The target was the SH3 domain-binding glutamic acid-rich-like protein of Panheteroptera.

Target sequence: MVIKVYTSGISGNKEVKKRQQRIMMILESKGIAYEAIDITEPGNEDDKQFMQDHAKPKEGAKHPLPPQIFNELDYCGDYEGFDVANENDELEIFLKMPLPPAPPAPVVNGKVPEPEPEVNFGKITVHRELKFRLEN

Starting binder sequence: SMSEKIKELFEELVEIIKEEVPEEEAKDYLFFAKYAYKLYQDGDIERLKSVIKTLEDLYKDDEDDETLEYILLLAKKMLKDLEQ

Computed backbone of the complex, before any changes:
Amino acid sequence: MVIKVYTSGISGNKEVKKRQQRIMMILESKGIAYEAIDITEPGNEDDKQFMQDHAKPKEGAKHPLPPQIFNELDYCGDYEGFDVANENDELEIFLKMPLPPAPPAPVVNGKVPEPEPEVNFGKITVHRELKFRLEN
Amino acid sequence: SMSEKIKELFEELVEIIKEEVPEEEAKDYLFFAKYAYKLYQDGDIERLKSVIKTLEDLYKDDEDDETLEYILLLAKKMLKDLEQ
């Protein structure tokens, strides 16, 4: 059983690249075997087609976009589904891995975080004293 | 001690990220910093090197990303301490 993470190595969206790396690092930290498949790499055209045919695009989107996660050939979900499952300590369920039976977990209806106006677009301001201490 | 200095730097960087980066974007940065620190506490030099390589590759694609730069600097300090 091998988890397949379909990625894009040439995404123009820098957040997508970070999300792809976070997925893989989480899998590594939990000892979960996986294969990363870069759909933009020459020779992976059949893998790109498979992902497009079997992954679920977001509402309103024409095509599913990386990252997309499969257990072998079975679709698990995208980054948002992975993130929620990981936060709820339910990653093995999301990945369709065999588990011993467990008591039902309480259903928590978390409020969807609303985006706030962004001052820094995912970046901290310059902290020269902290940077100096990090370097020295 | 160096380990105490690294802990202080880590805690400061984590708080700055929480204060200055919107929550949705902060999740990835916080994970990178916390995972690097966990590997540092475990003394896992090889995995820490791998994390640093990944962060360097990400930083090459967005050299204006000060958050990622600070995480990378901290991870390199951690590695230097472990290798002494």
């Amino acid at each position: 059983m091998v988890i397949k993470v379909y990625t894009s190595g040439i995404s123009g969206n820098k957040e997508v690249k970070k999300r792809q790396q976070r997925i893989m690092m989480i899998l590594e930290s939990k000892g979960i075997a996986y294969e990363a498949i870069d759909i933009t790499e020459p020779g992976n055209e059949d893998d790109k087609q498979f992902m497009q045919d079997h992954a679920k695009p977001k509402e309103g989107a024409k095509h599913p976009l990386p990252p997309q996660i499969f257990n072998e050939l079975d679709y698990c979900g995208d980054y948002e589904g992975f993130d929620v499952a990981n936060e709820n300590d339910e990653l093995e369920i999301f990945l369709k891995m065999p588990l011993p039976p467990a008591p039902p977990a309480p259903v928590v209806n978390g409020k969807v975080p609303e985006p706030e106006p962004e001052v820094n677009f995912g970046k901290i301001t310059v902290h020269r004293e902290l940077k100096f201490r990090l370097e020295n | 001690s160096m380990s105490e200095k690294i802990k202080e730097l880590f805690e400061e960087l984590v708080e700055i990220i929480k204060e200055e980066v919107p929550e949705e974007e902060a999740k990835d940065y916080l994970f990178f910093a916390k995972y690097a620190y966990k590997l540092y506490q475990d003394g896992d030099i090889e995995r820490l090197k791998s994390v640093i390589k990944t962060l360097e590759d990400l930083y090459k694609d967005d050299e204006d990303d000060e958050t990622l730069e600070y995480i990378l600097l901290l991870a390199k300090k951690m590695l230097k301490d472990l290798e002494q």

All structures and outcomes described here were computed, and none was tested by experiment.

## Design 1: positions 20, 32, 61 and 67

With lysine in place of Glu20, tyrosine in place of Phe32, glutamate in place of Asp61 and valine in place of Thr67, the binder ranked far lower than the starting design. It could not be placed reliably on the target. Glu20 had hydrogen-bonded to the target's Thr125 and His127, and Thr67 to the backbone of target Ile124, a bond that valine's side chain cannot make. Phe32 had lain against the target helix bearing Lys18, Gln21, Arg22 and Met25, while Asp61 had paired with target Lys17. Any of these mutations could have been responsible.

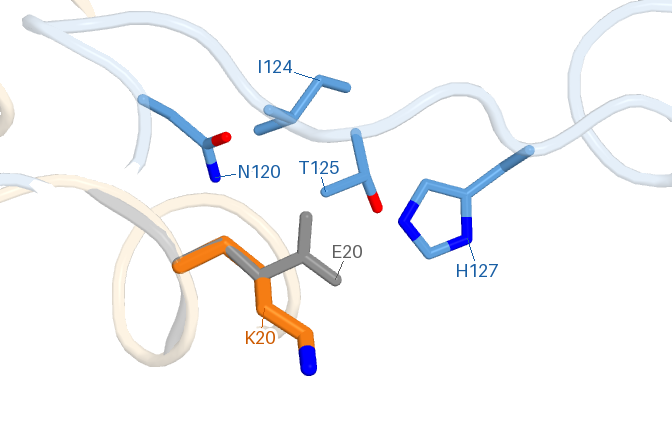
Lysine in place of Glu20, overlaid on the earlier pose near target Ile124, Thr125 and His127, with the old side chain gray, the new one orange and target residues blue. Here and below, any dashes link polar atoms that lie close in one sampled model; some don't hold up in repeat predictions, and the text doesn't count them.

## Design 2: positions 32, 66, 70 and 77

Leucine in place of Phe32, methionine in place of Glu66, tryptophan in place of Tyr70 and arginine in place of Lys77 made a much poorer predicted binder. No dependable complex emerged. Glu66 and Lys77 had only grazed the target, whereas Phe32 was well engaged and Tyr70, on the binder's fourth helix, had nestled among target Ile124, His127, Leu130, Lys131 and Leu134. Reshaping these aromatic contacts was the likelier cause.

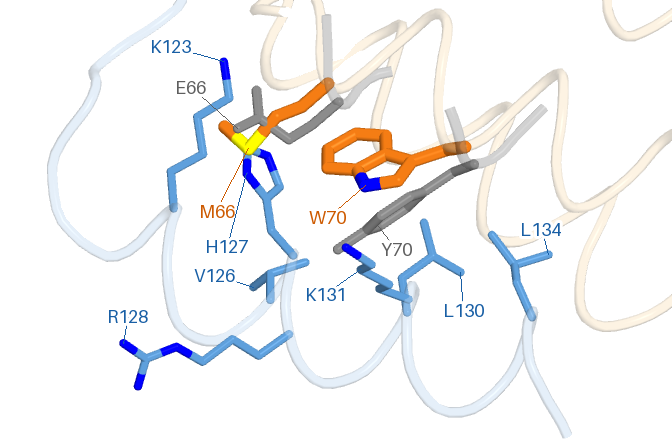
Tryptophan in place of Tyr70 and methionine in place of Glu66, with target Lys123, His127, Leu130, Lys131 and Leu134.

## Design 3: position 16

Tyrosine in place of Ile16 ranked higher and was carried forward as the best design so far. On the binder's first helix, isoleucine had touched target Ile124 and His127. Tyrosine met His127 and Leu130 instead, and the pose shifted. The binder's Glu20 gave up its hydrogen bonds to target Thr125 and settled against His127. A broad ring probably suited the neighboring histidine and leucine better than a short, branched side chain.

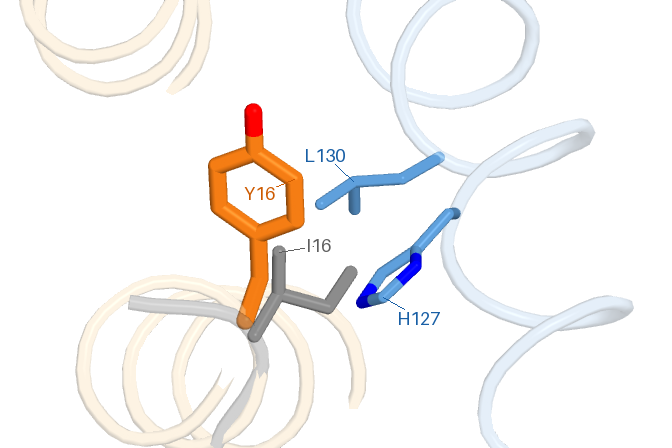
Tyrosine in place of Ile16 beside target His127 and Leu130, with the old binder overlaid on the new pose.

## Design 4: position 28

Proline in place of Asp28 was predicted to be very harmful, leaving the binding mode unresolved. The aspartate, early in the binder's second helix, had formed a salt bridge with target Arg22 and a hydrogen bond with Tyr79, despite lying near the like charge of target Glu15. Proline could make neither bond, and in this sequence apparently nothing made up for the loss.

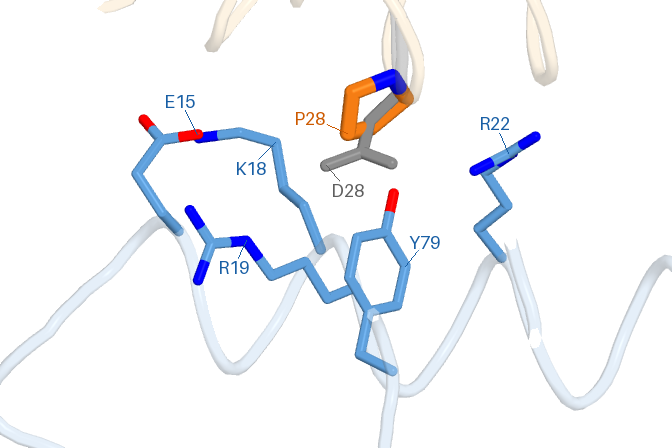
Proline in place of Asp28, overlaid on the earlier pose near target Glu15, Lys18, Arg19, Arg22 and Tyr79.

## Design 5: positions 9, 10, 12 and 28

Tryptophan in place of Leu9, leucine in place of Phe10, isoleucine in place of Glu12 and asparagine in place of Asp28 were together predicted to be harmless, without improving on the best design so far. They were not kept. Trp9 retained the contacts with target Arg133 and Leu134, and Ile12 traded a salt bridge to Arg133 for nonpolar contact with it and Leu130. Asn28 lost the bridge to target Arg22 but hydrogen-bonded to target Glu15 and Tyr79. Gains and losses may have canceled.

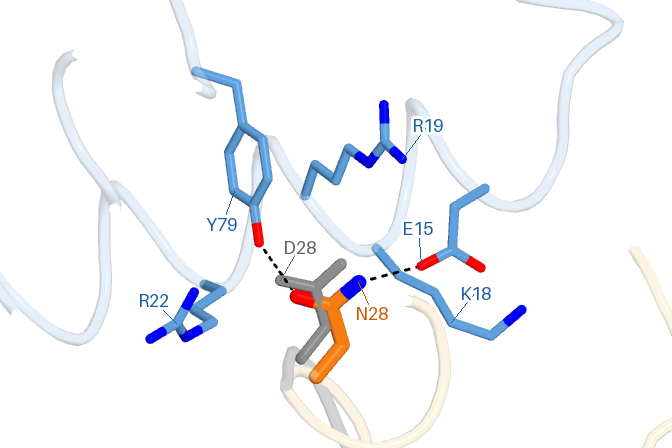
Asparagine in place of Asp28, with target Glu15, Lys18, Arg19, Arg22 and Tyr79.

## Design 6: positions 9, 15, 18 and 73

A binder carrying alanine in place of Leu9, asparagine in place of Glu15, arginine in place of Lys18 and tryptophan in place of Leu73 ranked much lower. The small Ala9 touched target Leu130 but no longer Arg133 or Leu134. Trp73 added target Lys131 to its neighbors Leu134 and Glu135, while the binder's Tyr16 lost Leu130 and its Glu20 lost His127. The first helix thus seemed less well seated.

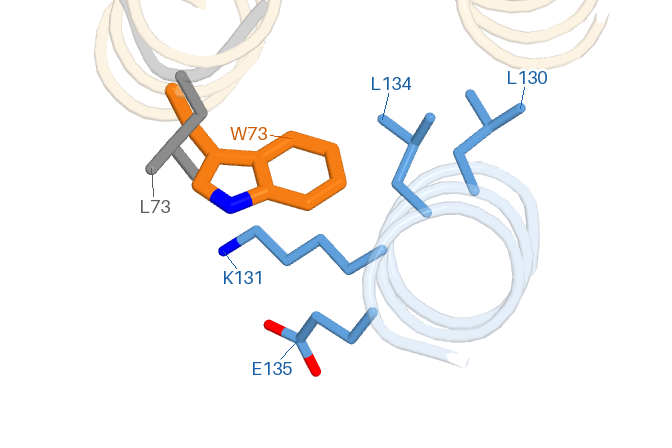
Tryptophan in place of Leu73, with target Leu130, Lys131, Leu134 and Glu135.

## Design 7: positions 25, 28, 38 and 73

Arginine in place of Glu25, glutamine in place of Asp28, phenylalanine in place of Lys38 and isoleucine in place of Leu73 were expected to hurt badly. The prediction settled on no clear arrangement. Arg25 removed a like-charge pairing with target Glu15, but together with Gln28 it made the binder more positive opposite the target's Lys18, Arg19 and Arg22. That may have mattered, as may the altered shape of binder residue 73 beside target Leu134.

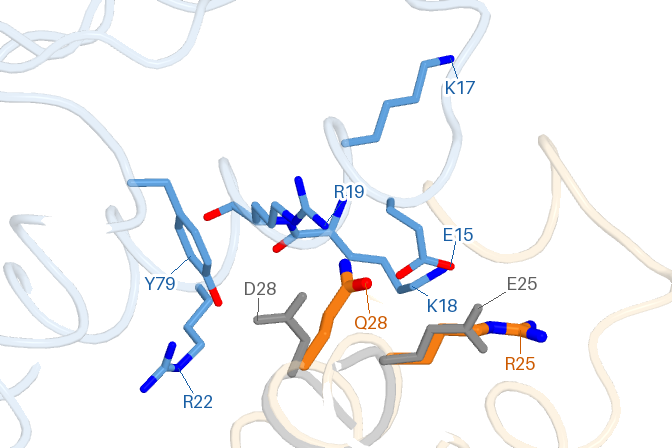
Glutamine in place of Asp28 and arginine in place of Glu25, overlaid on the earlier pose near target Glu15, Lys18, Arg19 and Arg22.

## Design 8: positions 15, 20, 62 and 73

Lysine in place of Glu15, glutamine in place of Glu20, serine in place of Asp62 and alanine in place of Leu73 gave a far poorer predicted binder. Gln20 left target His127 for Lys123, Ser62 could not keep the salt bridge to target Lys14, and Ala73 scarcely reached target Leu134. Contacts thinned in several places at once, so the blame could not be assigned.

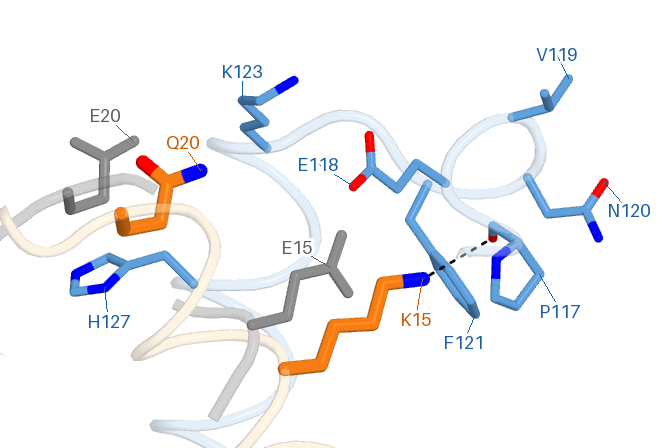
Glutamine in place of Glu20 and lysine in place of Glu15, with target Asn120, Phe121, Lys123 and His127.

## Design 9: positions 15, 25, 28 and 50

With glutamine in place of Glu15, proline in place of Glu25, proline in place of Asp28 and arginine in place of Ser50, the binder ranked far higher. It became the best design so far, keeping these mutations alongside Tyr16.

Ser50, on the third helix, had made no lasting contact, but Arg50 reached target Glu28 to form a salt bridge. The prolines removed acidic groups from beside target Glu15, and Pro28 rested against target Lys18, Arg19 and Arg22. Gln15 stayed clear of the target. Since Pro28 alone had been predicted to be very harmful, its effect evidently depended on the accompanying mutations. The new bridge and reduced repulsion were plausible contributors, though neither was isolated.

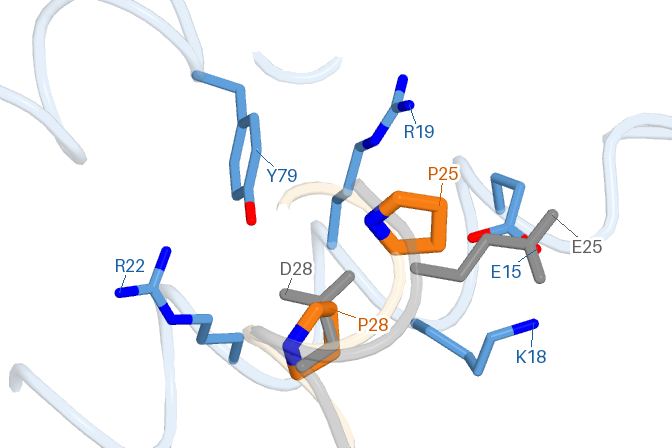
Prolines in place of Asp28 and Glu25, with target Glu15, Lys18, Arg19, Arg22 and Tyr79.

## Design 10: positions 12, 28, 32 and 34

Tyrosine in place of Glu12, aspartate in place of Pro28, leucine in place of Phe32 and arginine in place of Lys34 were predicted to be strongly harmful. The binder's position became uncertain. Tyr12 could not form the salt bridge to target Arg133, and Asp28 restored an acid that had earlier sat near target Glu15. As in design 2, leucine offered less surface than Phe32 to the target helix around Met25, making it a recurring suspect.

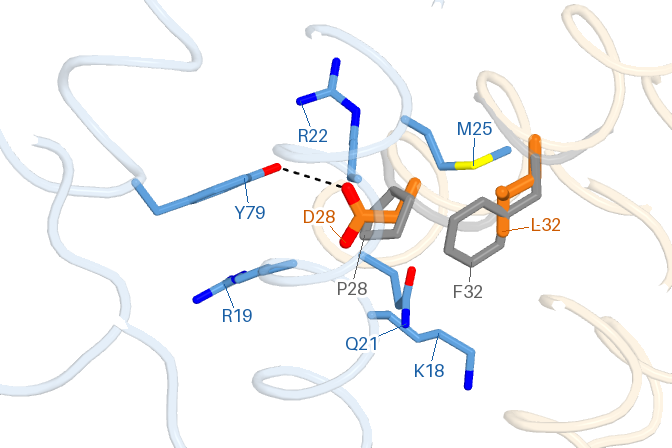
Aspartate in place of Pro28 and leucine in place of Phe32, with target Lys18, Arg19, Gln21, Arg22 and Met25.

## Design 11: position 58

Arginine in place of Leu58 ranked far lower, with no trustworthy placement on the target. From the binder's third helix, leucine had leaned on target Lys17, Lys18 and Gln21. Lysine's long hydrocarbon stem can accommodate a nonpolar neighbor, whereas arginine probably spoiled that fit and brought positive charge to an already positive patch.

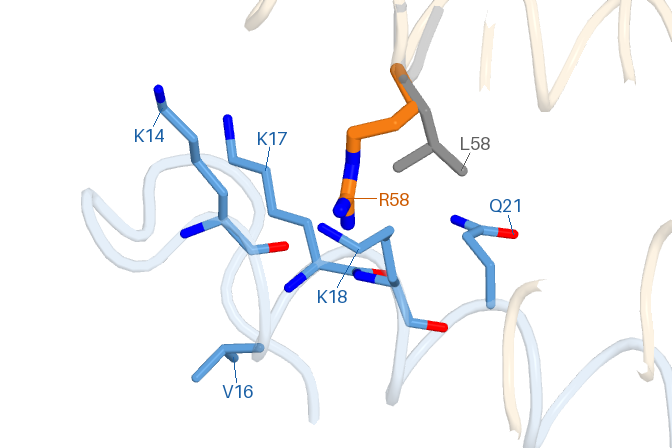
Arginine in place of Leu58, overlaid on the earlier pose near target Lys14, Lys17, Lys18 and Gln21.

## Design 12: positions 8, 11, 13 and 77

Threonine in place of Glu8, lysine in place of Glu11, tyrosine in place of Leu13 and arginine in place of Lys77 were expected to hurt considerably. The binder adopted a different pose. Leu13 had only brushed target Leu130, while Tyr13 lay against it and hydrogen-bonded to His127. Arg77 kept the contact with target Leu134. These local contacts did not explain the decline.

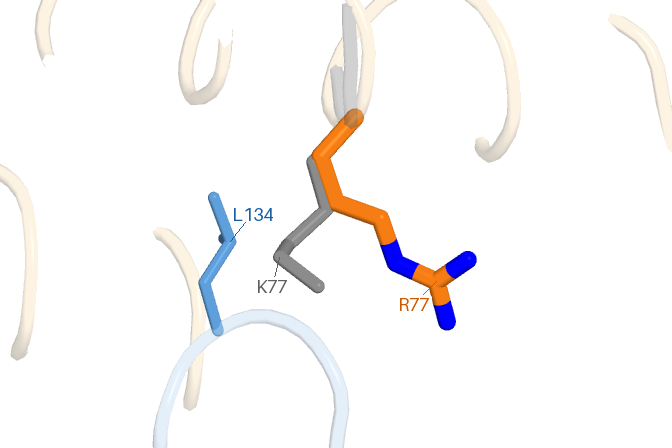
Arginine in place of Lys77 beside target Leu134, with the old binder overlaid on the new pose.

## Design 13: position 62

Asparagine in place of Asp62 produced a much poorer predicted binder, for which no reliable complex was found. The aspartate, in the loop after the third helix, had formed a salt bridge with target Lys14. Asparagine is nearly the same size but neutral, which suggested that the charge mattered. The decline with Ser62 in design 8 fitted this reading.

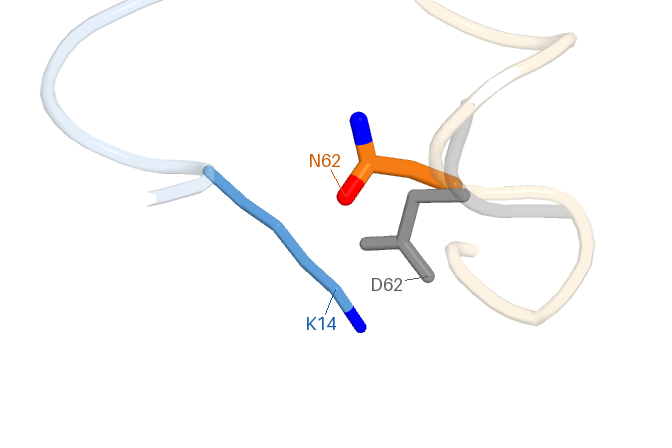
Asparagine in place of Asp62, overlaid on the earlier pose near target Lys14.

## Design 14: position 28

Lysine in place of Pro28 was predicted to be highly harmful. The binder lost its well-defined position. Where compact, neutral proline had sat against target Lys18, Arg19 and Arg22, a long cationic side chain was probably crowded and repelled.

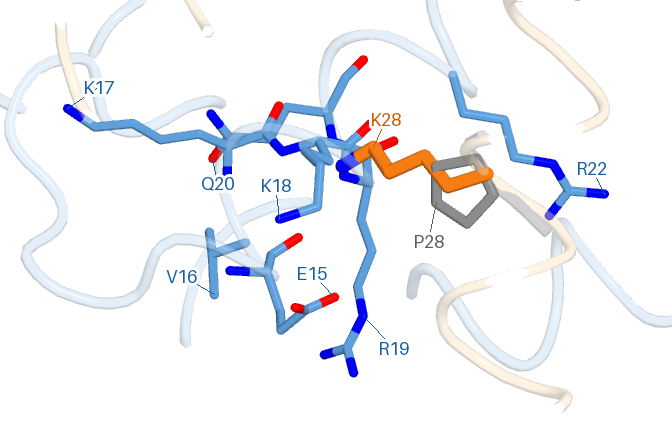
Lysine in place of Pro28, overlaid on the earlier pose near target Glu15, Lys18, Arg19 and Arg22.

## Design 15: positions 7, 19, 24 and 37

The combination of asparagine in place of Lys7, lysine in place of Glu19, tyrosine in place of Glu24 and alanine in place of Tyr37 ranked much lower. Glu24 had been close to the like charge of target Asp83, while Tyr24 touched target Ala105 in a changed pose. The other positions had little or no contact with the target, so the cause remained unclear.

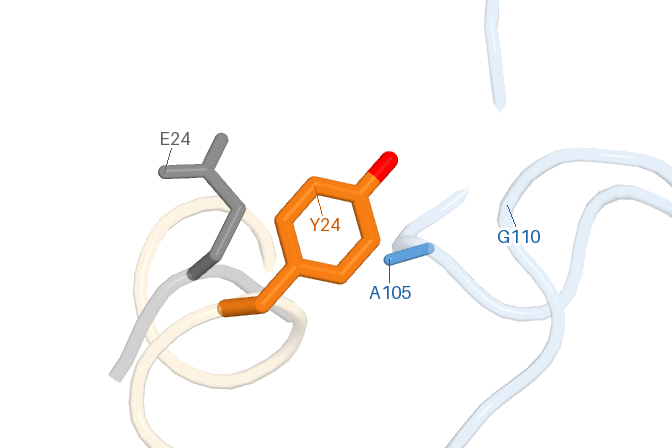
Tyrosine in place of Glu24 near target Ala105 and Gly110, with the old binder overlaid on the new pose.

## Design 16: positions 14, 19, 41 and 70

Isoleucine in place of Val14, lysine in place of Glu19, arginine in place of Gln41 and leucine in place of Tyr70 left the ranking about level and were not adopted. Leu70 kept tyrosine's contacts with target Lys131 and Leu134 and also reached His127 and Leu130, while the other mutated residues barely met the target, if at all. An aromatic ring therefore seemed dispensable at binder position 70.

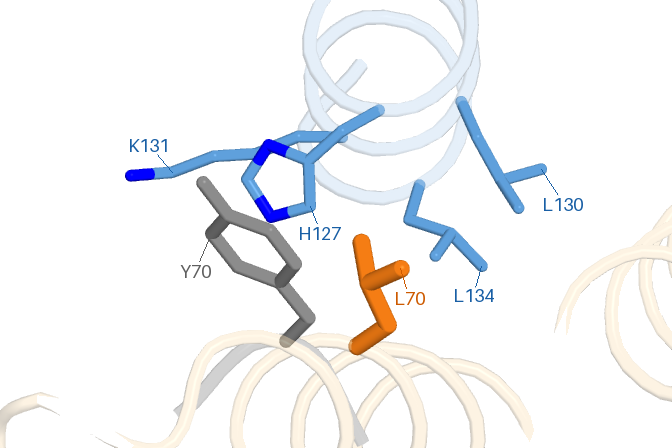
Leucine in place of Tyr70, with target His127, Leu130, Lys131 and Leu134.

## What the predictions favored

Design 9 was the best overall, ranking far higher than the start with a confidently predicted interface. It differed from the start by Gln15, Tyr16, Pro25, Pro28 and Arg50.

Final binder sequence: SMSEKIKELFEELVQYIKEEVPEEPAKPYLFFAKYAYKLYQDGDIERLKRVIKTLEDLYKDDEDDETLEYILLLAKKMLKDLEQ

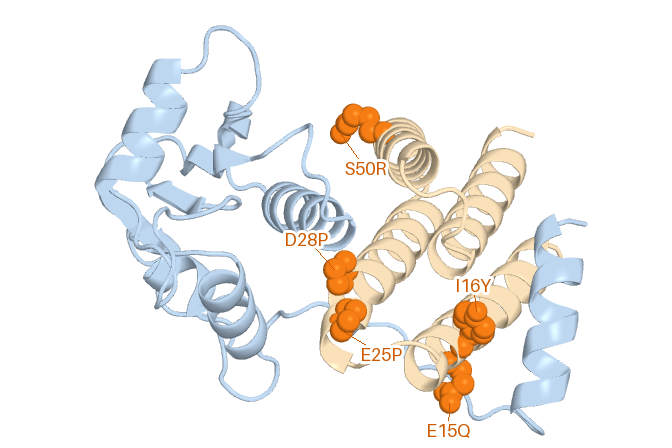
The final complex, with the target pale blue, the binder pale orange and side chains that differ from the start as orange spheres.

Along the target's helix from Lys14 to Ser29, the predictions favored a nonpolar binder surface edged with complementary charges. The binder's Phe31, Phe32, Tyr35, Val51 and Thr54 gathered around target Met25, and Leu58 lay against target Lys17 and Lys18. At the edges, binder Asp62, Asp61 and Arg50 paired with target Lys14, Lys17 and Glu28, respectively. Proline suited binder position 28 only in company with the other mutations of design 9.

On the target's helix from His127 to Leu134, the predictions favored tyrosine at binder position 16, the only gain traced to a single mutation. Binder Leu9, Tyr70, Leu73 and Leu74 supplied hydrophobic cover for target Leu134, with tryptophan at 9 and leucine at 70 each tolerated in combination.

The clearest things to avoid were positive side chains at binder positions 28 and 58 and loss of the negative charge at 62. Every design that replaced the binder's Glu20, Phe32 or Leu73 also ranked far lower, which favored keeping them, although none was changed alone.